Scientist: The target is a Sel1 repeat family protein from a Gammaproteobacteria bacterium: MKAVRILAGTLAAFATAAPAVAGDARREVERVPAEIIRETRGAITMGEMHYFEEEYDQAMPHLVVAAERGFKEAQSQLGSIYLNGLGSTEKDIVQAIGWLGVAASGESRPGIVELYENVMATIPEQHHATLNQVVEQFRDAYDGNRTRVRCTFNRLEGSGRDALHCRFIDAAHYTEFSDN

The starting binder is a 94-residue minibinder: MDFDKLFEEKNFLEYLKKLTDDKEGKEFYELYKILIKNEDDPEVKMQLKFLERQGKKGVKKFREKNGRDPSEEELKKIVFDLHEKLKRIFFDDE

Where do they meet?

Colleague: The binder's third and fourth helices lie against a helical stretch of the target that includes Arg41, Thr45, Glu48, Met49, Phe52 and Glu53, with the loop around target Arg161 nearby. Every structure and outcome here comes from prediction, not experiment. Each mutant is compared with the reference, the best design so far.

Scientist: Binder Ile89, in helix 4, rests against target Thr45, Glu48 and Phe52, and its backbone hydrogen-bonds to Arg41 and Thr45. What does I89Y do?

Colleague: It is predicted to bind worse. No reliable placement emerges, so I can only infer that tyrosine is too bulky for this spot.

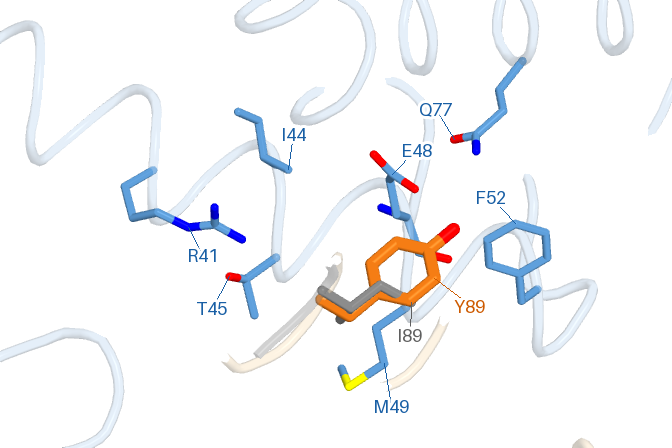
I89Y overlaid on the reference pose near target Thr45, Glu48 and Phe52, with the old side chain gray, the new one orange and target residues blue. Throughout, dashed lines are the polar contacts of just the one model drawn; the text counts only contacts that most of the models share.

Scientist: On the same helix, binder Lys85 leans on target Phe52. What about K85F?

Colleague: That is expected to hurt. The complex becomes uncertain; perhaps a rigid ring cannot fit where the flexible lysine lies.

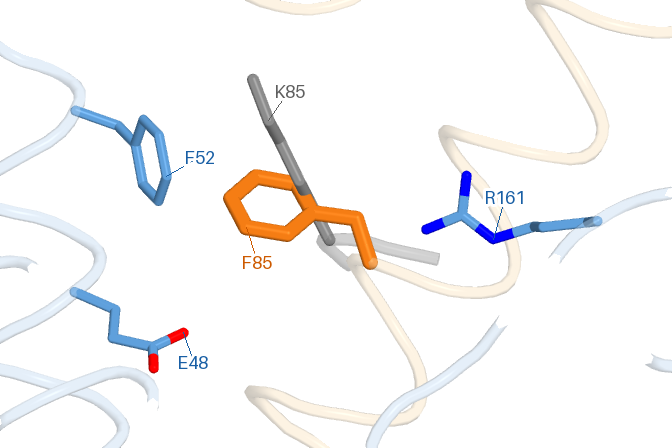
K85F with target Glu48, Phe52 and Arg161.

Scientist: In helix 3, binder Gln54 touches target Phe52 and hydrogen-bonds to its backbone and to Glu53. And Q54H?

Colleague: Predicted binding is far worse, with no dependable pose. Histidine probably cannot reproduce the reach and geometry of glutamine's amide.

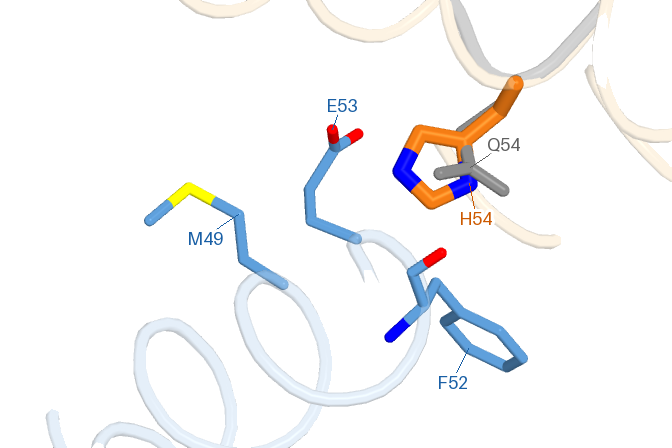
Q54H overlaid on the reference pose, with target Met49, Phe52 and Glu53.

Scientist: How does K85E fare, reversing the binder's charge beside target Phe52?

Colleague: It is expected to hurt badly. The binder has no clear placement, but a carboxylate plausibly suits neither that ring nor the nearby target Glu48.

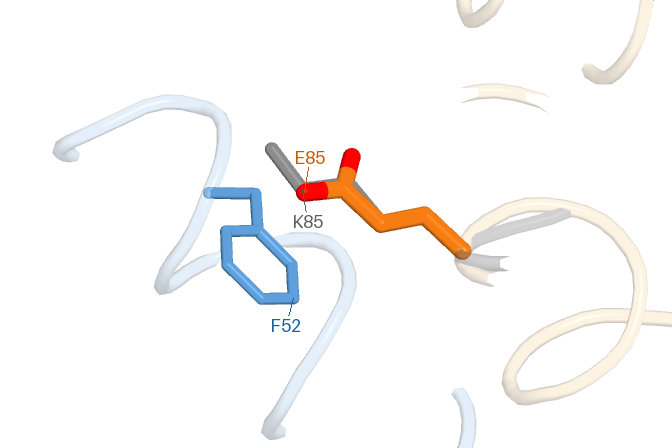
K85E overlaid on the reference pose, with target Phe52.

Scientist: Binder Lys57, in helix 3, hydrogen-bonds to the backbone of target Phe52. What happens with K57R?

Colleague: Predicted binding is about the same. The binder repositions and arginine makes the same bond, so either donor seems adequate. Lysine stays.

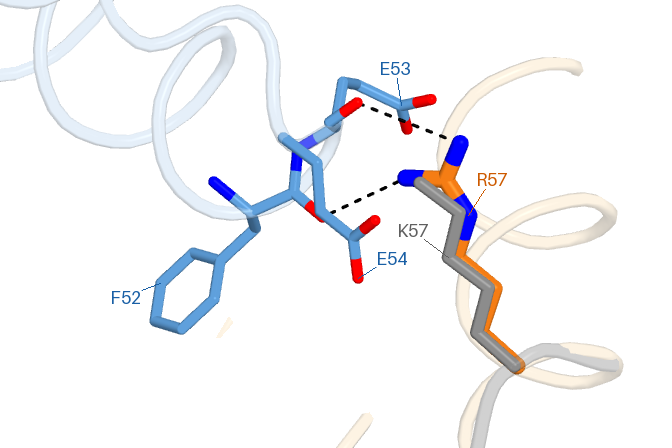
K57R with target Phe52, Glu53 and Glu54.

Scientist: Binder Phe90, in helix 4, sits against target Thr45 and Met49. What about F90L?

Colleague: Little change is expected, so phenylalanine stays. Leucine has no consistent target contact, and the binder moves. Among the changes, binder Asp92 loses its salt bridge to target Arg41, while binder Phe91 meets Arg41 and binder Arg88 pairs with target Glu73. Gains may offset losses.

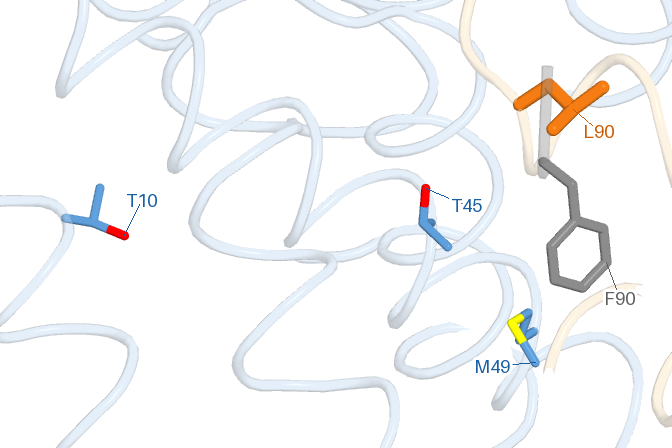
F90L with target Thr10, Thr45 and Met49.

Scientist: And K85L, replacing the binder lysine that lies against target Phe52?

Colleague: This mutant is predicted to bind better and becomes the reference. Leucine keeps the Phe52 contact, while binder Ile89 loses its own as the binder resettles. Given the phenylalanine and glutamate results, the position seems to prefer a moderately sized aliphatic group.

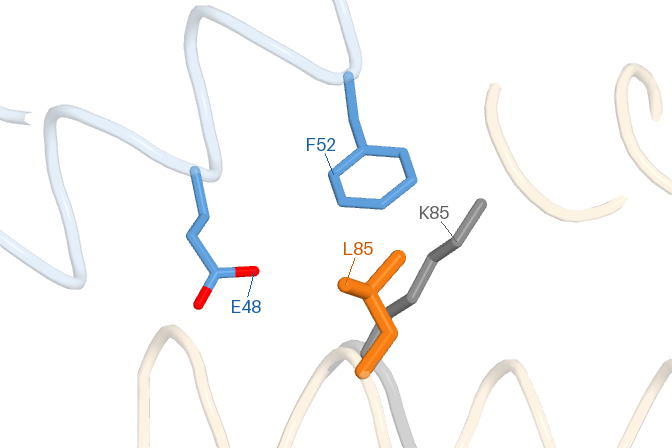
K85L with target Glu48 and Phe52.

Scientist: Binder Arg88, in helix 4, contacts target Glu73 and forms a salt bridge with Glu48. What does R88D do?

Colleague: It is predicted to bind far worse. Aspartate pairs with target Arg161 instead, the binder shifts, and binder Glu24 and Glu84 lose their salt bridges to that arginine. Removing a positive charge from beside the target's glutamates is the likely cost.

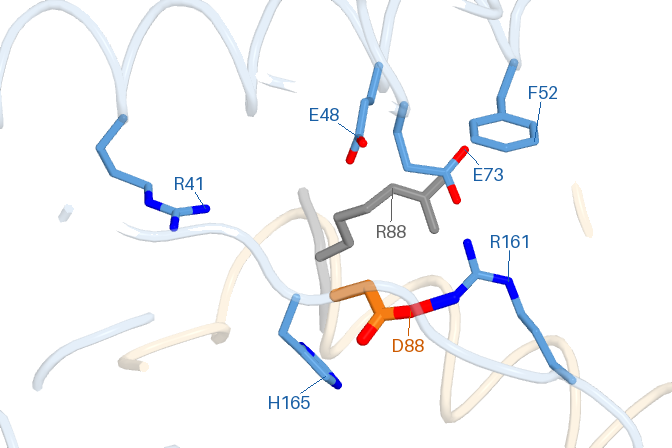
R88D with target Arg41, Glu48, Glu73 and Arg161.

Scientist: Binder Lys77, earlier in helix 4, has no lasting target contact. What about K77D?

Colleague: It is expected to help, and joins K85L in the reference. Aspartate only grazes target Arg161, and in the altered pose binder Glu24 and Glu84 lose their salt bridges to it. The contacts don't explain the gain, though negative charge near that arginine may contribute.

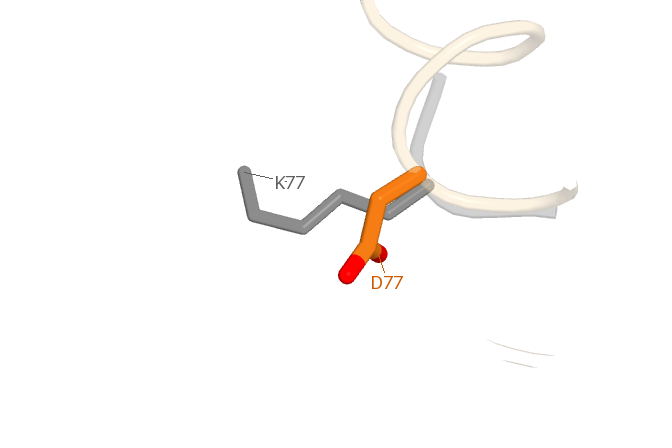
K77D, with no target residue close enough to draw.

Scientist: Binder Phe50, in helix 3, nestles against target Met49, Phe52 and Glu53. How does F50L fare?

Colleague: Predicted binding is far worse, and the arrangement is uncertain. Leucine probably cannot cover the surface that the ring does.

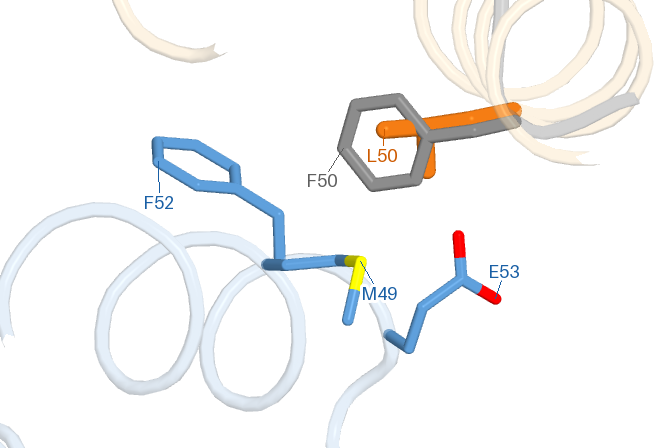
F50L overlaid on the reference pose, with target Met49, Phe52 and Glu53.

Scientist: What about Q54W, at the binder glutamine that bonds to target Glu53 and the Phe52 backbone?

Colleague: It is expected to hurt greatly. No trustworthy pose results; tryptophan likely disrupts those bonds and crowds the site.

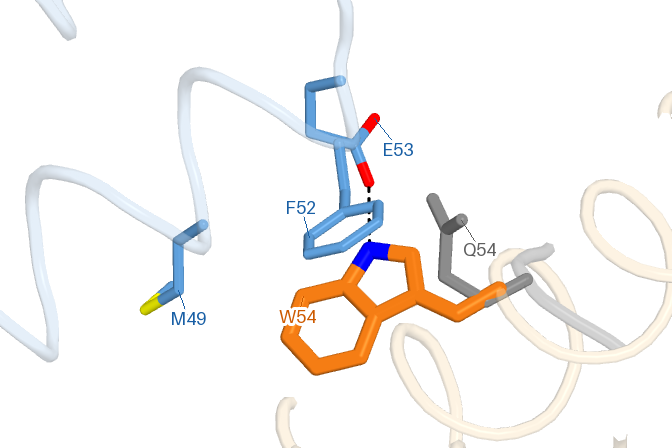
Q54W with target Met49, Phe52 and Glu53.

Scientist: Binder Glu24, in helix 2, now just brushes target Ser159 and Arg161. And E24A?

Colleague: The prediction hardly changes, and glutamate stays. Alanine skims target Gly160, suggesting that this peripheral side chain contributes little.

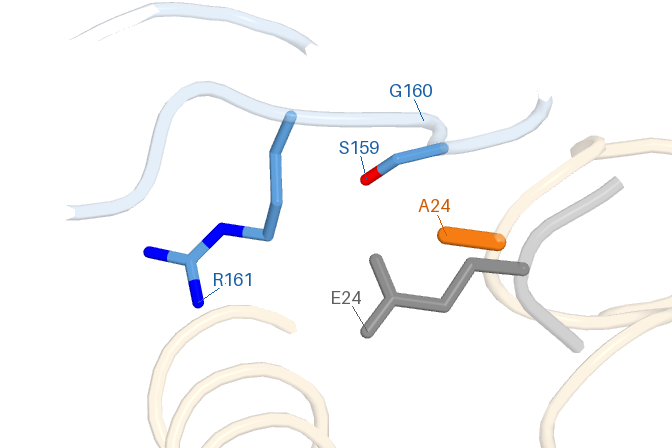
E24A with target Ser159, Gly160 and Arg161.

Scientist: What does Q54L do to binder Gln54's hold on target Phe52 and Glu53?

Colleague: The mutant is predicted to bind worse. Leucine still touches Phe52 but makes neither hydrogen bond, and binder Phe50 loses contact with Phe52. Together with histidine and tryptophan, this suggests that the amide's bonding matters.

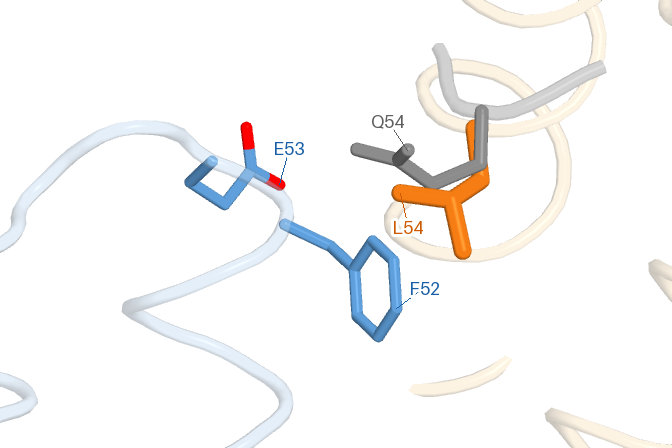
Q54L with target Phe52 and Glu53.

Scientist: Binder Glu94, at the tip of the C-terminal tail, lightly touches target Ile37, Arg41 and Arg167. What about E94I?

Colleague: Better binding is predicted, so it enters the reference. Isoleucine settles among target Ile37, Thr40, Arg41, Ile44, Phe71 and Phe168. Binder Ile89 gains a backbone hydrogen bond to Arg41, while binder Asp92 loses its salt bridge there. Burying a nonpolar side chain in this largely hydrophobic patch probably outweighs that loss.

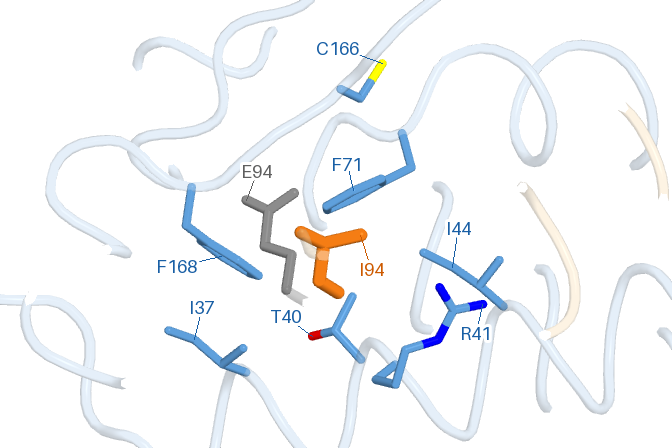
E94I with target Ile37, Thr40, Arg41, Ile44, Phe71 and Phe168.

Scientist: Binder Lys23, in helix 2, lies against target Gly158. How does K23R do?

Colleague: No real difference is expected, and lysine stays. Arginine makes the same contact, apparently adding nothing.

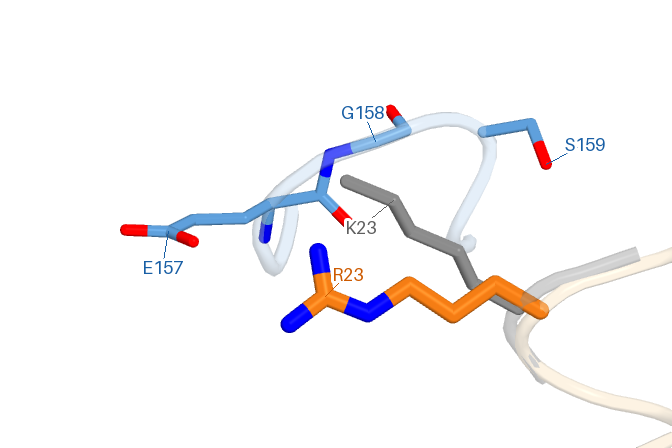
K23R with target Glu157, Gly158 and Ser159.

Scientist: What about F50Y, adding a hydroxyl to the binder ring that meets target Met49, Phe52 and Glu53?

Colleague: It is expected to hurt. Tyrosine touches Met49 and Glu53 and hydrogen-bonds to the Met49 backbone, but leaves Phe52. Binder Met46 loses target Met49, and binder Lys57 loses its salt bridge to target Glu54, though binder Asp77 gains one to target Arg161. Accommodating the hydroxyl seems to disturb the surrounding packing.

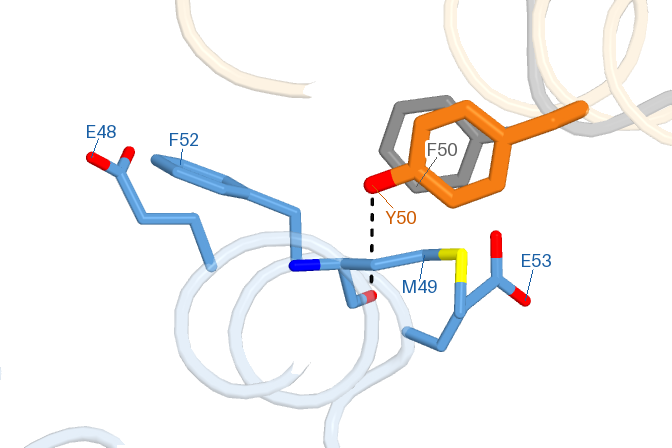
F50Y with target Glu48, Met49, Phe52 and Glu53.

Scientist: And F50L with E94I now present, again replacing the binder ring against target Met49, Phe52 and Glu53?

Colleague: It is predicted to bind worse. Leucine only grazes Phe52 and Glu53. Binder Gln54 and Lys57 lose their hydrogen bonds to target Glu53 and the Phe52 backbone, respectively, and binder Glu24 leaves target Arg161. The ring may help hold its neighbors in position.

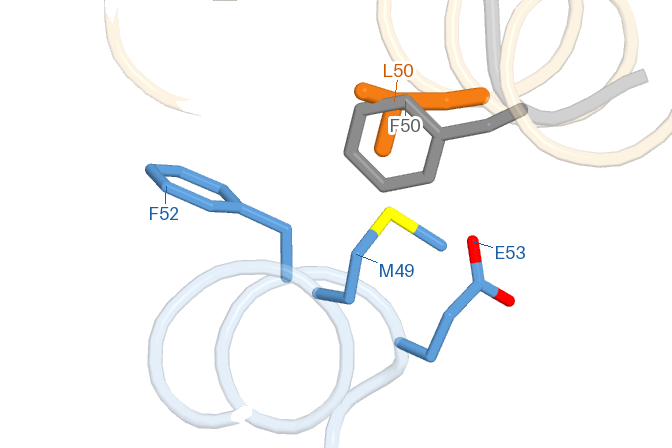
F50L with target Met49, Phe52 and Glu53.

Scientist: Which design is best overall?

Colleague: K77D+K85L+E94I, which has a confidently modelled interface and is predicted to bind far better than the start: MDFDKLFEEKNFLEYLKKLTDDKEGKEFYELYKILIKNEDDPEVKMQLKFLERQGKKGVKKFREKNGRDPSEEELKDIVFDLHELLKRIFFDDI

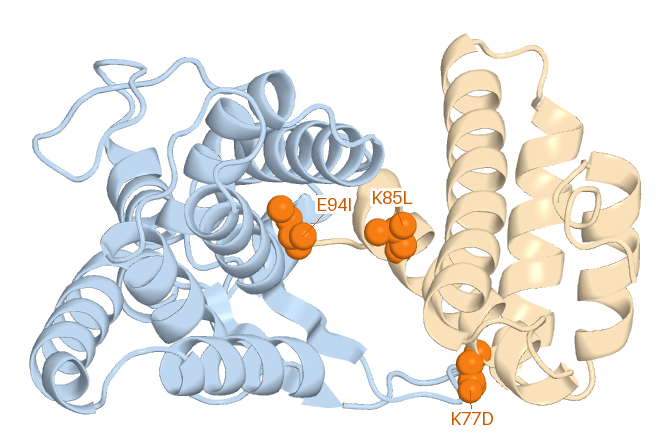
The final complex, with the target pale blue, the binder pale orange and the side chains changed from the start as orange spheres.

Scientist: So what does this target want from a binder?

Colleague: The predictions favor close packing around target Met49 and Phe52, supported by well-placed polar groups. On the binder, that means phenylalanine at 50, glutamine at 54 to bond with target Glu53 and the Phe52 backbone, leucine at 85 and isoleucine at 89. They also favor binder Arg88 opposite target Glu48, and isoleucine at 94 in the patch around target Ile44, Phe71 and Phe168. Aspartate at binder position 77 is preferred to lysine, for less certain reasons.

Binder positions 23, 24, 57 and 90 tolerate the substitutions tried. The predictions disfavor aromatic rings at 54, 85 and 89, acidic side chains at 85 and 88, leucine at 54, and either shrinking the ring at 50 to leucine or giving it a hydroxyl.